Scientist: The target is large ribosomal subunit protein bL19: MRQNKLIEKITASQLRDDIPEFRAGDTVRVHARIVEGSRERIQMFEGVVIKRHGAGISATYTVRKISNGVGVERTFPVHSPRVDKIDVLRYGRVRRAKLYYLRERTGKATRIAERRRDN

The starting antibody Fv is: VH: QVQLVQSGAEVKKPGASVKVSCKAFGYISIHFDIHWVRQAPGQGLEWVGWIRIKNGKTNYAQKFQGRVTMTRDTSISTAYMELSRLRSDDTAVYYCARASRLNTKKTIWGQGTMVTVSS VL: DIQMTQSPSSVSASVGDRVTIACRASESINGDLNWYQQRPGKAPQLLIYATNVLHSGVPSRFSGSGSGTDFTLTINSLQPEDFATYYCQQEYLDTVTFGGGTKLEIK

Predicted structure:
């Protein structure tokens, strides 16, 4: 507890408070800033959030997409300075247990019913 | 609730400088940028640049490079834009806007500051 | 700097009409395209971000589309409160550019 409070003070200065509201089932577009030598570019990863886990600086989320017929997943730290932008494109209405079956499915079977944006 | 309040209208002669302030009220995160956007009478919006609150890094539109300086004072939650060597076509309303690269929908605008440059 | 070309510069339309506004970027902006509405005497307000995502509280008659360099804003069933000037705005990487604006006049 005491050690956690000191760590929380240090990590609170590193935590971002501008993270978009999103949860498992939402569709996001993650913009990762890539530095290649002397240049920068944006690498985008767009898909459904299948997991958001952890607390504080160690929190992560996993995004799954279908690329050329193959399921691809990528996990990002929630507070990563290398994530330039997160666009929440659609809000999903699914329970956590339902999201695990998306890893076993592709195509139209992975569509999620859309929920209202302000709920 | 966050509100941006800008300094009052200014009248300047050609060749002078103007410094416009933008004070934030409410919760202010270091993870936001303050953008400056101007609008000449009857004209469109023109981006001047941004300053990153976290570290003071700036990025200016090429048109203003060499004439604009943006600063901030985090102790009083205030950002500044100074434009030098004024000319009559610098007459405009200057807006500040708080924006997050990570989360576009959190953008908030100030009320605008009229700067008039006349001989 | 990325140039944003917006057309038309103005349009006059009646209540109930469908209006389409075009915006073209001088290079690909990866869908980092926002639309702003500005009423006379007011600061601009975000309408659409990420090409086609409606900002909170924006009526469903507004929609955005496009990819790469070519983008559109569409207003279905124009209402009197839609009288305003509309701007596209790119935010690719570290820069921002606005289109020249489209003034929408209700006939």
């Amino acid at each position: 507890m005491r050690q956690n409070k000191l760590i929380e003070k240090i990590t609170a200065s590193q935590l971002r408070d501008d993270i978009p509201e999103f949860r498992a089932g939402d569709t996001v577009r993650v913009h990762a800033r890539i530095v290649e030598g002397s240049r920068e570019r944006i690498q985008m990863f767009e898909g459904v959030v299948i997991k958001r886990h952890g607390a504080g600086i160690s929190a992560t989320y996993t995004v799954r997409k279908i690329s050329n017929g193959v399921g691809v997943e990528r996990t990002f730290p929630v507070h990563s300075p290398r994530v330039d932008k997160i666009d929440v494109l659609r809000y999903g209405r699914v329970r956590r247990a339902k999201l695990y079956y998306l890893r076993e499915r592709t195509g139209k079977a992975t569509r999620i019913a859309e929920r209202r944006r302000d709920n | 609730q966050v509100q941006l309040v800008q300094s009052g209208a200014e009248v300047k002669k050609p060749g002078a400088s103007v410094k416009v302030s933008c004070k934030a009220f409410g919760y202010i995160s270091i993870h936001f940028d303050i953008h400056w956007v101007r609008q000449a009478p009857g004209q469109g919006l023109e981006w001047v640049g941004w300053i990153r609150i976290k570290n003071g890094k700036t990025n200016y539109a090429q048109k203003f490079q060499g004439r604009v300086t943006m600063t901030r004072d985090t102790s009083i939650s205030t950002a500044y834009m100074e434009l030098s060597r004024l000319r009559s076509d610098d007459t405009a309303v200057y807006y500040c806007a708080r924006a997050s690269r990570l989360n576009t929908k959190k953008t908030i605008w100030g009320q605008g500051t009229m700067v008039t440059v006349s001989s | 700097d990325i140039q944003m070309t917006q057309s038309p510069s103005s349009v006059s339309a009646s209540v109930g009409d469908r209006v389409t506004i075009a915006c073209r970027a001088s290079e690909s902006i990866n869908g980092d395209l926002n639309w702003y509405q500005q009423r006379p005497g007011k600061a601009p307000q975000l309408l659409i971000y990420a090409t086609n995502v409606l900002h909170s509280g924006v009526p469903s008659r507004f929609s955005g589309s496009g990819s790469g360099t070519d983008f559109t804003l569409t207003i279905n069933s124009l209402q009197p409160e839609d009288f305003a000037t509309y701007y596209c705005q790119q935010e690719y990487l570290d820069t921002v550019t606005f289109g020249g604006g489209t003034k929408l006049e209700i006939k």

All structures and binding outcomes here are computed rather than measured.

The first candidate is H:Arg101→Trp + L:Asn30→Ile, numbering each chain sequentially, with H: for heavy, L: for light and no prefix for the target. The arginine forms a salt bridge with Asp84, and the asparagine rests against Met44. What happens?

Colleague: Predicted affinity falls sharply. No reliable pose emerges, so the missing salt bridge is only a suspect.

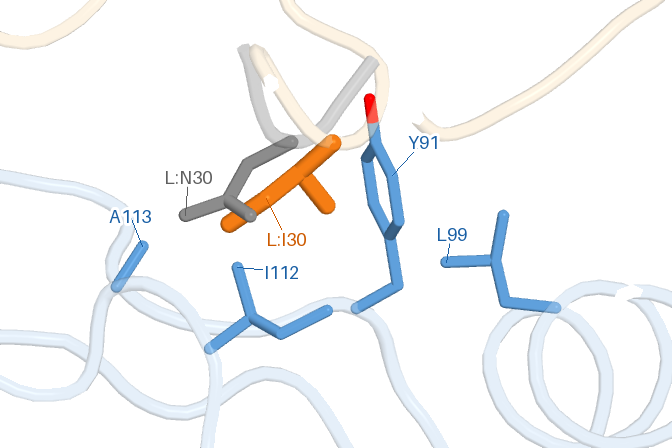
L:Asn30→Ile near Tyr91, Leu99, Ile112 and Ala113, with the old binder overlaid on the new pose: old side chain gray, new orange, target blue. Only one of the repeated predictions is pictured each time, with dashes for its possible hydrogen bonds; the discussion ignores those that don't recur across predictions.

Scientist: What about H:Phe32→Tyr + H:Ala99→Gly? The phenylalanine lies against Asp18; the alanine has no stable contact.

Colleague: The modelled interface is about as good, so the starting design stays. Neither new residue holds the target, and H:Ser29 trades its hydrogen bond with Asp17 for one with the Leu15 backbone. Gains and losses may cancel.

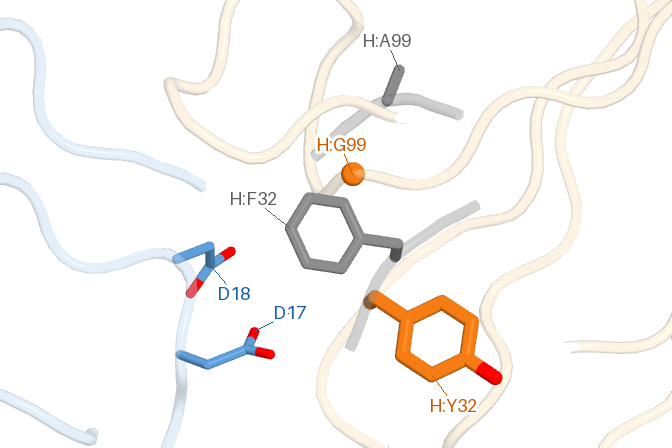
H:Phe32→Tyr + H:Ala99→Gly, with Asp17 and Asp18.

Scientist: And L:Asn30→Gln + L:Asn52→Phe? The first touches Met44, while the second has no steady partner.

Colleague: Predicted affinity rises slightly, and both edits are kept. Glutamine retains Met44, and phenylalanine reaches Leu89, plausibly covering some hydrophobic surface.

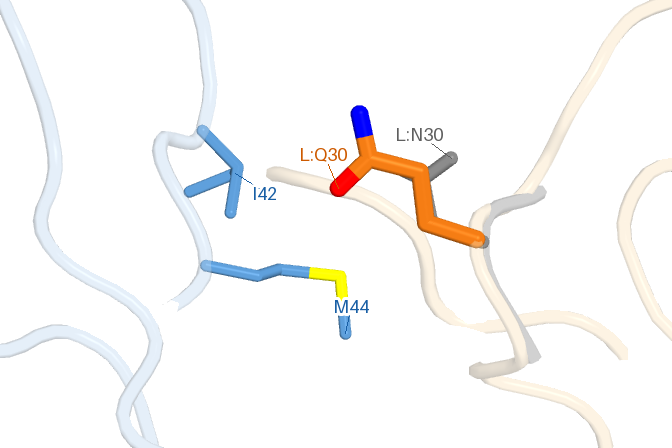
L:Asn30→Gln, with Ile42 and Met44.

Scientist: Next is L:Asp32→Ser + L:Glu91→Asp. Both original acids pair with Lys85, and L:Asp32 also sits near Asp87.

Colleague: The modelled interface improves greatly, making this the best design so far. In a shifted pose, L:Asp91 keeps the salt bridge while serine grazes the target's His31 and Lys85. Relieving repulsion from Asp87 probably helps, though the shorter acid at L:91 may matter too.

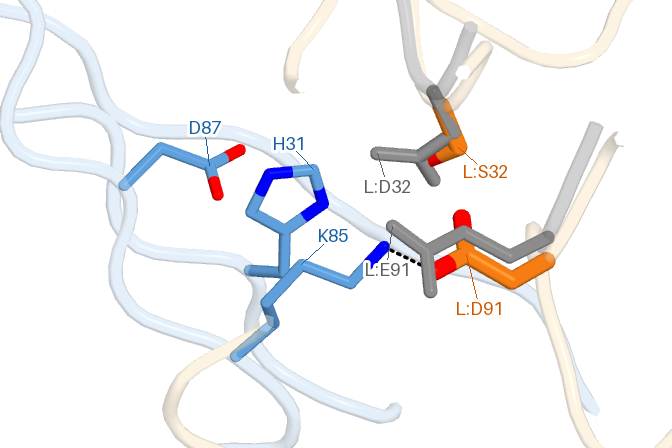
L:Asp32→Ser + L:Glu91→Asp, with the target's His31, Lys85 and Asp87.

Scientist: How does H:Tyr27→Lys + H:Ile53→Pro fare? The tyrosine hydrogen-bonds to Asp17; the isoleucine makes no lasting contact.

Colleague: It is expected to hurt and is dropped. Lysine loses Asp17, proline brushes Ile7 and Thr11, and H:Arg101 stops packing against Asp84. Proline may reshape its loop and displace the binder.

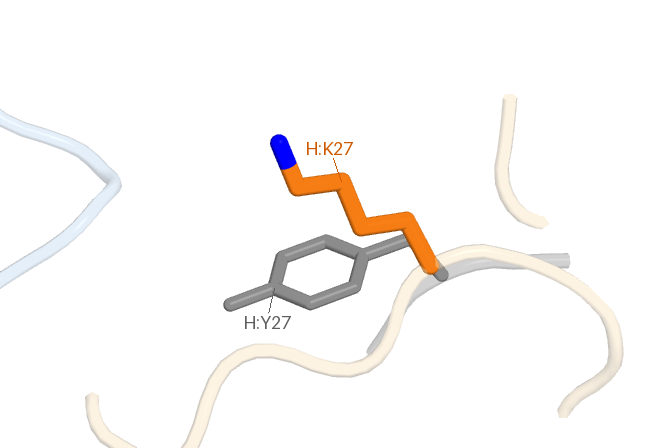
H:Tyr27→Lys, with the old binder overlaid on the new pose and no target residue close enough to draw.

Scientist: Consider L:Gln30→Asp + L:Asp91→Glu. The glutamine now hydrogen-bonds to the Ile42 backbone, and L:Asp91 pairs with Lys85.

Colleague: Predicted affinity falls, so neither stays. Glutamate still reaches Lys85, but L:Asp30 only skims Ile42 and its surroundings. The lost hydrogen bond or the longer acid at L:91 could be responsible.

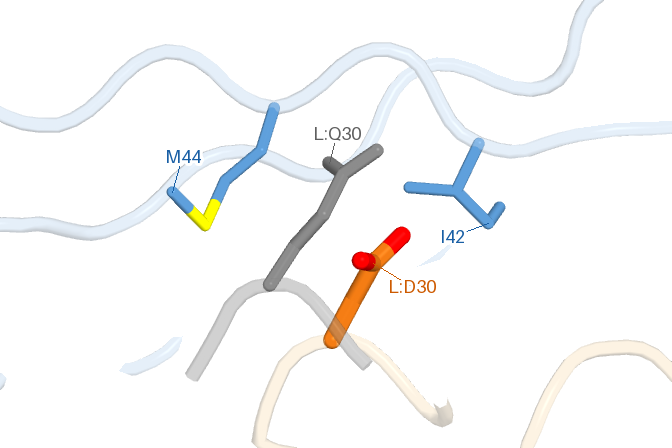
L:Gln30→Asp, with Ile42 and Met44.

Scientist: What of H:His31→Thr + H:Leu102→Gln? The histidine contacts Arg16 and the Leu15 backbone. The leucine nestles among Arg16, Asp18, Ile19, Val83, Lys85 and Ile86, bonding backbone to backbone with Ile86.

Colleague: The modelled interface deteriorates, and the pair is set aside. Threonine hydrogen-bonds to Asp17. Glutamine keeps the backbone bond but loses packing against Ile19, Val83 and Ile86, suggesting that an amide suits this greasy patch poorly.

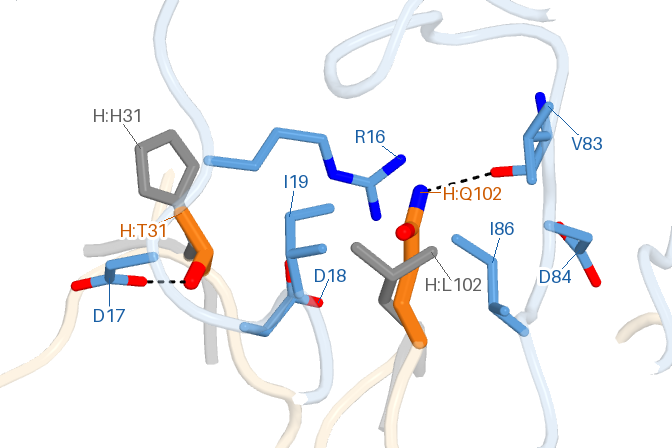
H:His31→Thr + H:Leu102→Gln, with Arg16 through Ile19, Val83, Asp84 and Ile86.

Scientist: Then H:Arg101→Trp + L:Gln30→Phe, replacing the partners of Asp84 and the Ile42 backbone?

Colleague: Predicted affinity falls steeply; both are discarded. Tryptophan hardly reaches Asp84 or Lys85. Phenylalanine meets Met44, but the light chain's third binding loop loses Ile42 and its salt bridge to Arg33. Lost charge pairing and added bulk may both unsettle the pose.

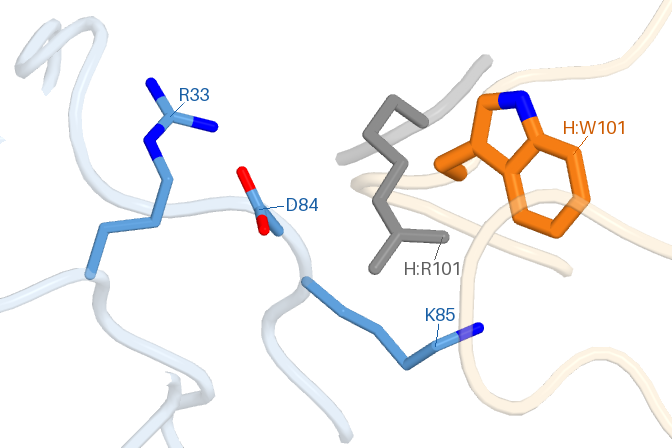
H:Arg101→Trp, with Arg33, Asp84 and Lys85.

Scientist: How about H:Arg101→Asp + H:Leu102→Val? These neighbours hold Asp84 and the patch around Val83.

Colleague: That is expected to hurt badly, so the best design so far stands. Aspartate finds no stable partner, and valine touches only Asp18 and Ile19. Asp84 likely repels the new acid, and valine may be too short for the patch.

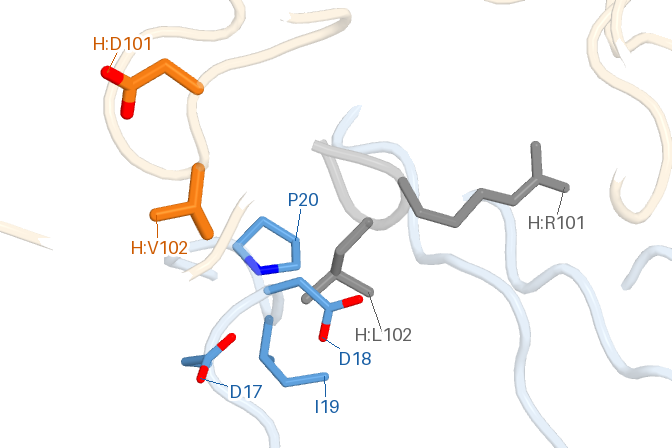
H:Arg101→Asp + H:Leu102→Val near Asp17 through Pro20, with the old binder overlaid on the new pose.

Scientist: Take L:Phe52→Asn + L:Asp91→Glu. The ring rests on Leu89, and the acid pairs with Lys85.

Colleague: The modelled interface deteriorates markedly, and neither reversion is kept. Asparagine loses Leu89. Glutamate keeps the salt bridge, but the pose moves and H:Leu102 stops packing against Ile86. Both candidates restoring glutamate fare worse, hinting that length matters, though neither isolates it.

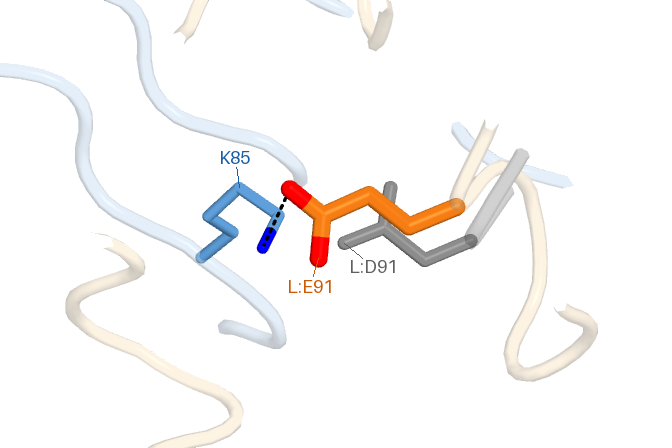
L:Asp91→Glu, with Lys85.

Scientist: And H:Leu102→Trp + L:Leu93→Lys? The first leucine occupies the Val83 patch; the second lies along Glu40, Arg41 and Ile42.

Colleague: Predicted affinity is essentially unchanged, and the pair is not adopted. Tryptophan extends to Val78, His79 and Ser80 but loses the Ile86 backbone bond, while lysine disengages. Broader packing may offset those losses.

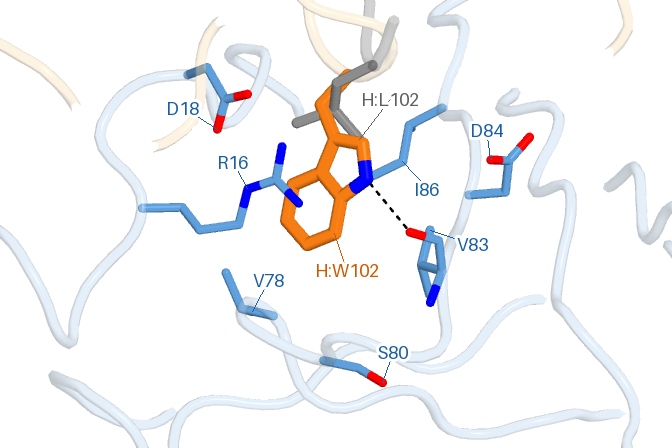
H:Leu102→Trp, with Arg16, Asp18, Val78, Ser80, Val83, Asp84 and Ile86.

Scientist: What does H:Tyr27→Lys + H:Thr107→Ile do? The tyrosine bonds to Asp17, and the threonine has no regular contact.

Colleague: It is expected to help slightly, and both carry forward. Neither new residue steadily touches the target, although the H:His31 backbone gains a hydrogen bond to Arg16. The contacts don't clearly explain the gain.

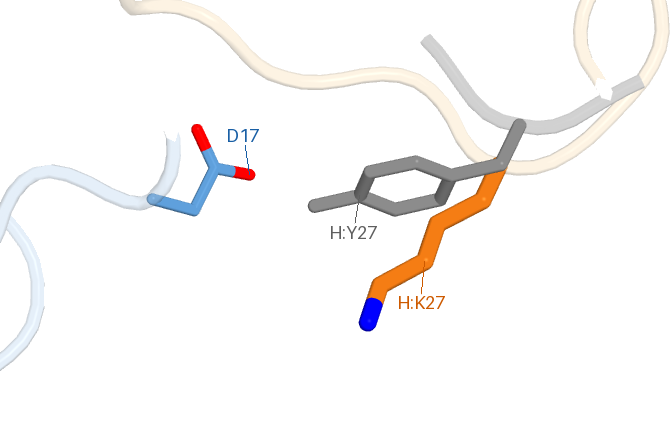
H:Tyr27→Lys, with Asp17.

Scientist: Now L:Phe52→Val + L:Asp94→Trp. The phenylalanine covers Leu89; the aspartate pairs with Arg33 but sits near the negatively charged Glu40.

Colleague: Predicted affinity holds about level, so neither is taken up. Valine loses Leu89, while tryptophan lies against Arg33 and Glu40, hydrogen-bonding to the latter. New packing and less repulsion may compensate for the lost contacts.

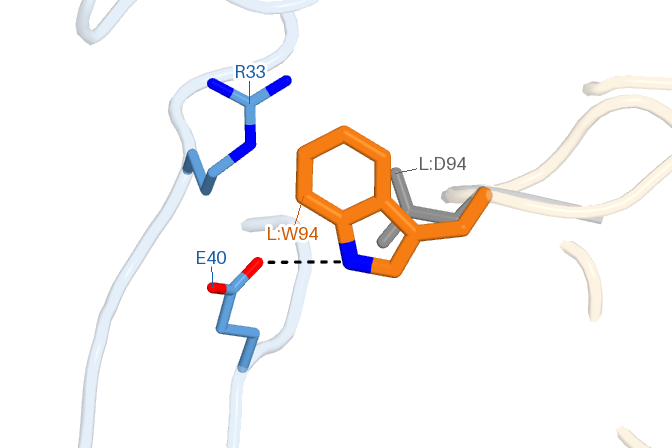
L:Asp94→Trp, with Arg33 and Glu40.

Scientist: And H:Phe32→Tyr + L:Gln30→Asn, where the current residues contact Asp18 and the Ile42 backbone?

Colleague: Little change is expected, and the best design so far remains. Tyrosine keeps Asp18, and asparagine rests on Met44 instead of bonding to Ile42, apparently a fair exchange.

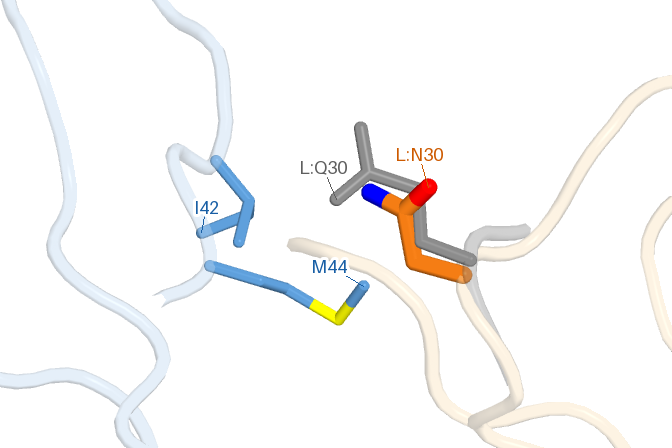
L:Gln30→Asn, with Ile42 and Met44.

Scientist: Which design is best overall?

Colleague: The one carrying H:Tyr27→Lys + H:Thr107→Ile + L:Asn30→Gln + L:Asp32→Ser + L:Asn52→Phe + L:Glu91→Asp. Its interface is confidently modelled, and its predicted affinity is far above the starting design's: VH: QVQLVQSGAEVKKPGASVKVSCKAFGKISIHFDIHWVRQAPGQGLEWVGWIRIKNGKTNYAQKFQGRVTMTRDTSISTAYMELSRLRSDDTAVYYCARASRLNTKKIIWGQGTMVTVSS VL: DIQMTQSPSSVSASVGDRVTIACRASESIQGSLNWYQQRPGKAPQLLIYATFVLHSGVPSRFSGSGSGTDFTLTINSLQPEDFATYYCQQDYLDTVTFGGGTKLEIK

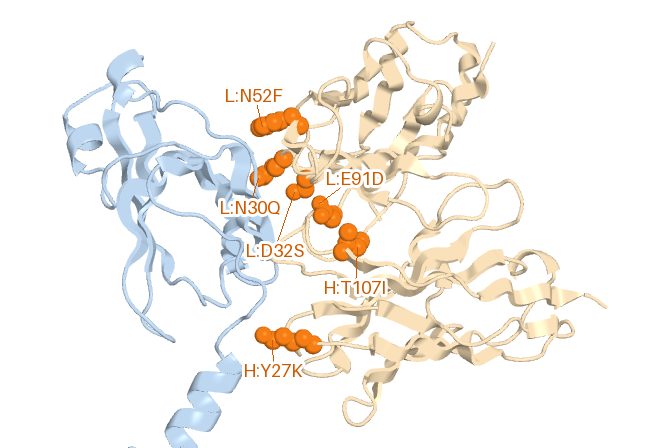
The whole final complex, target pale blue and binder pale orange, with side chains that differ from the start as orange spheres.

Scientist: So what does this target want from a binder?

Colleague: The edits come in pairs, so individual preferences are inferences. The predictions favor a heavy-chain loop gripping the stretch from Val83 to Ile86, with arginine at H:101 for Asp84 and a hydrophobic residue at least leucine's size at H:102. H:Ser29, H:His31, H:Ser100 and H:Asn103 add hydrogen bonds to the loop from Leu15 to Asp18.

On the light chain, they favor a short acid at L:91 for Lys85, together with a small, neutral residue at L:32. An amide suits L:30, phenylalanine at L:52 covers Leu89, and either aspartate or tryptophan at L:94 can engage Arg33.

They argue against an acid facing Asp87, acidic or bulky hydrophobic residues at L:30, a short or polar side chain at H:102, and giving up the positive charge at H:101.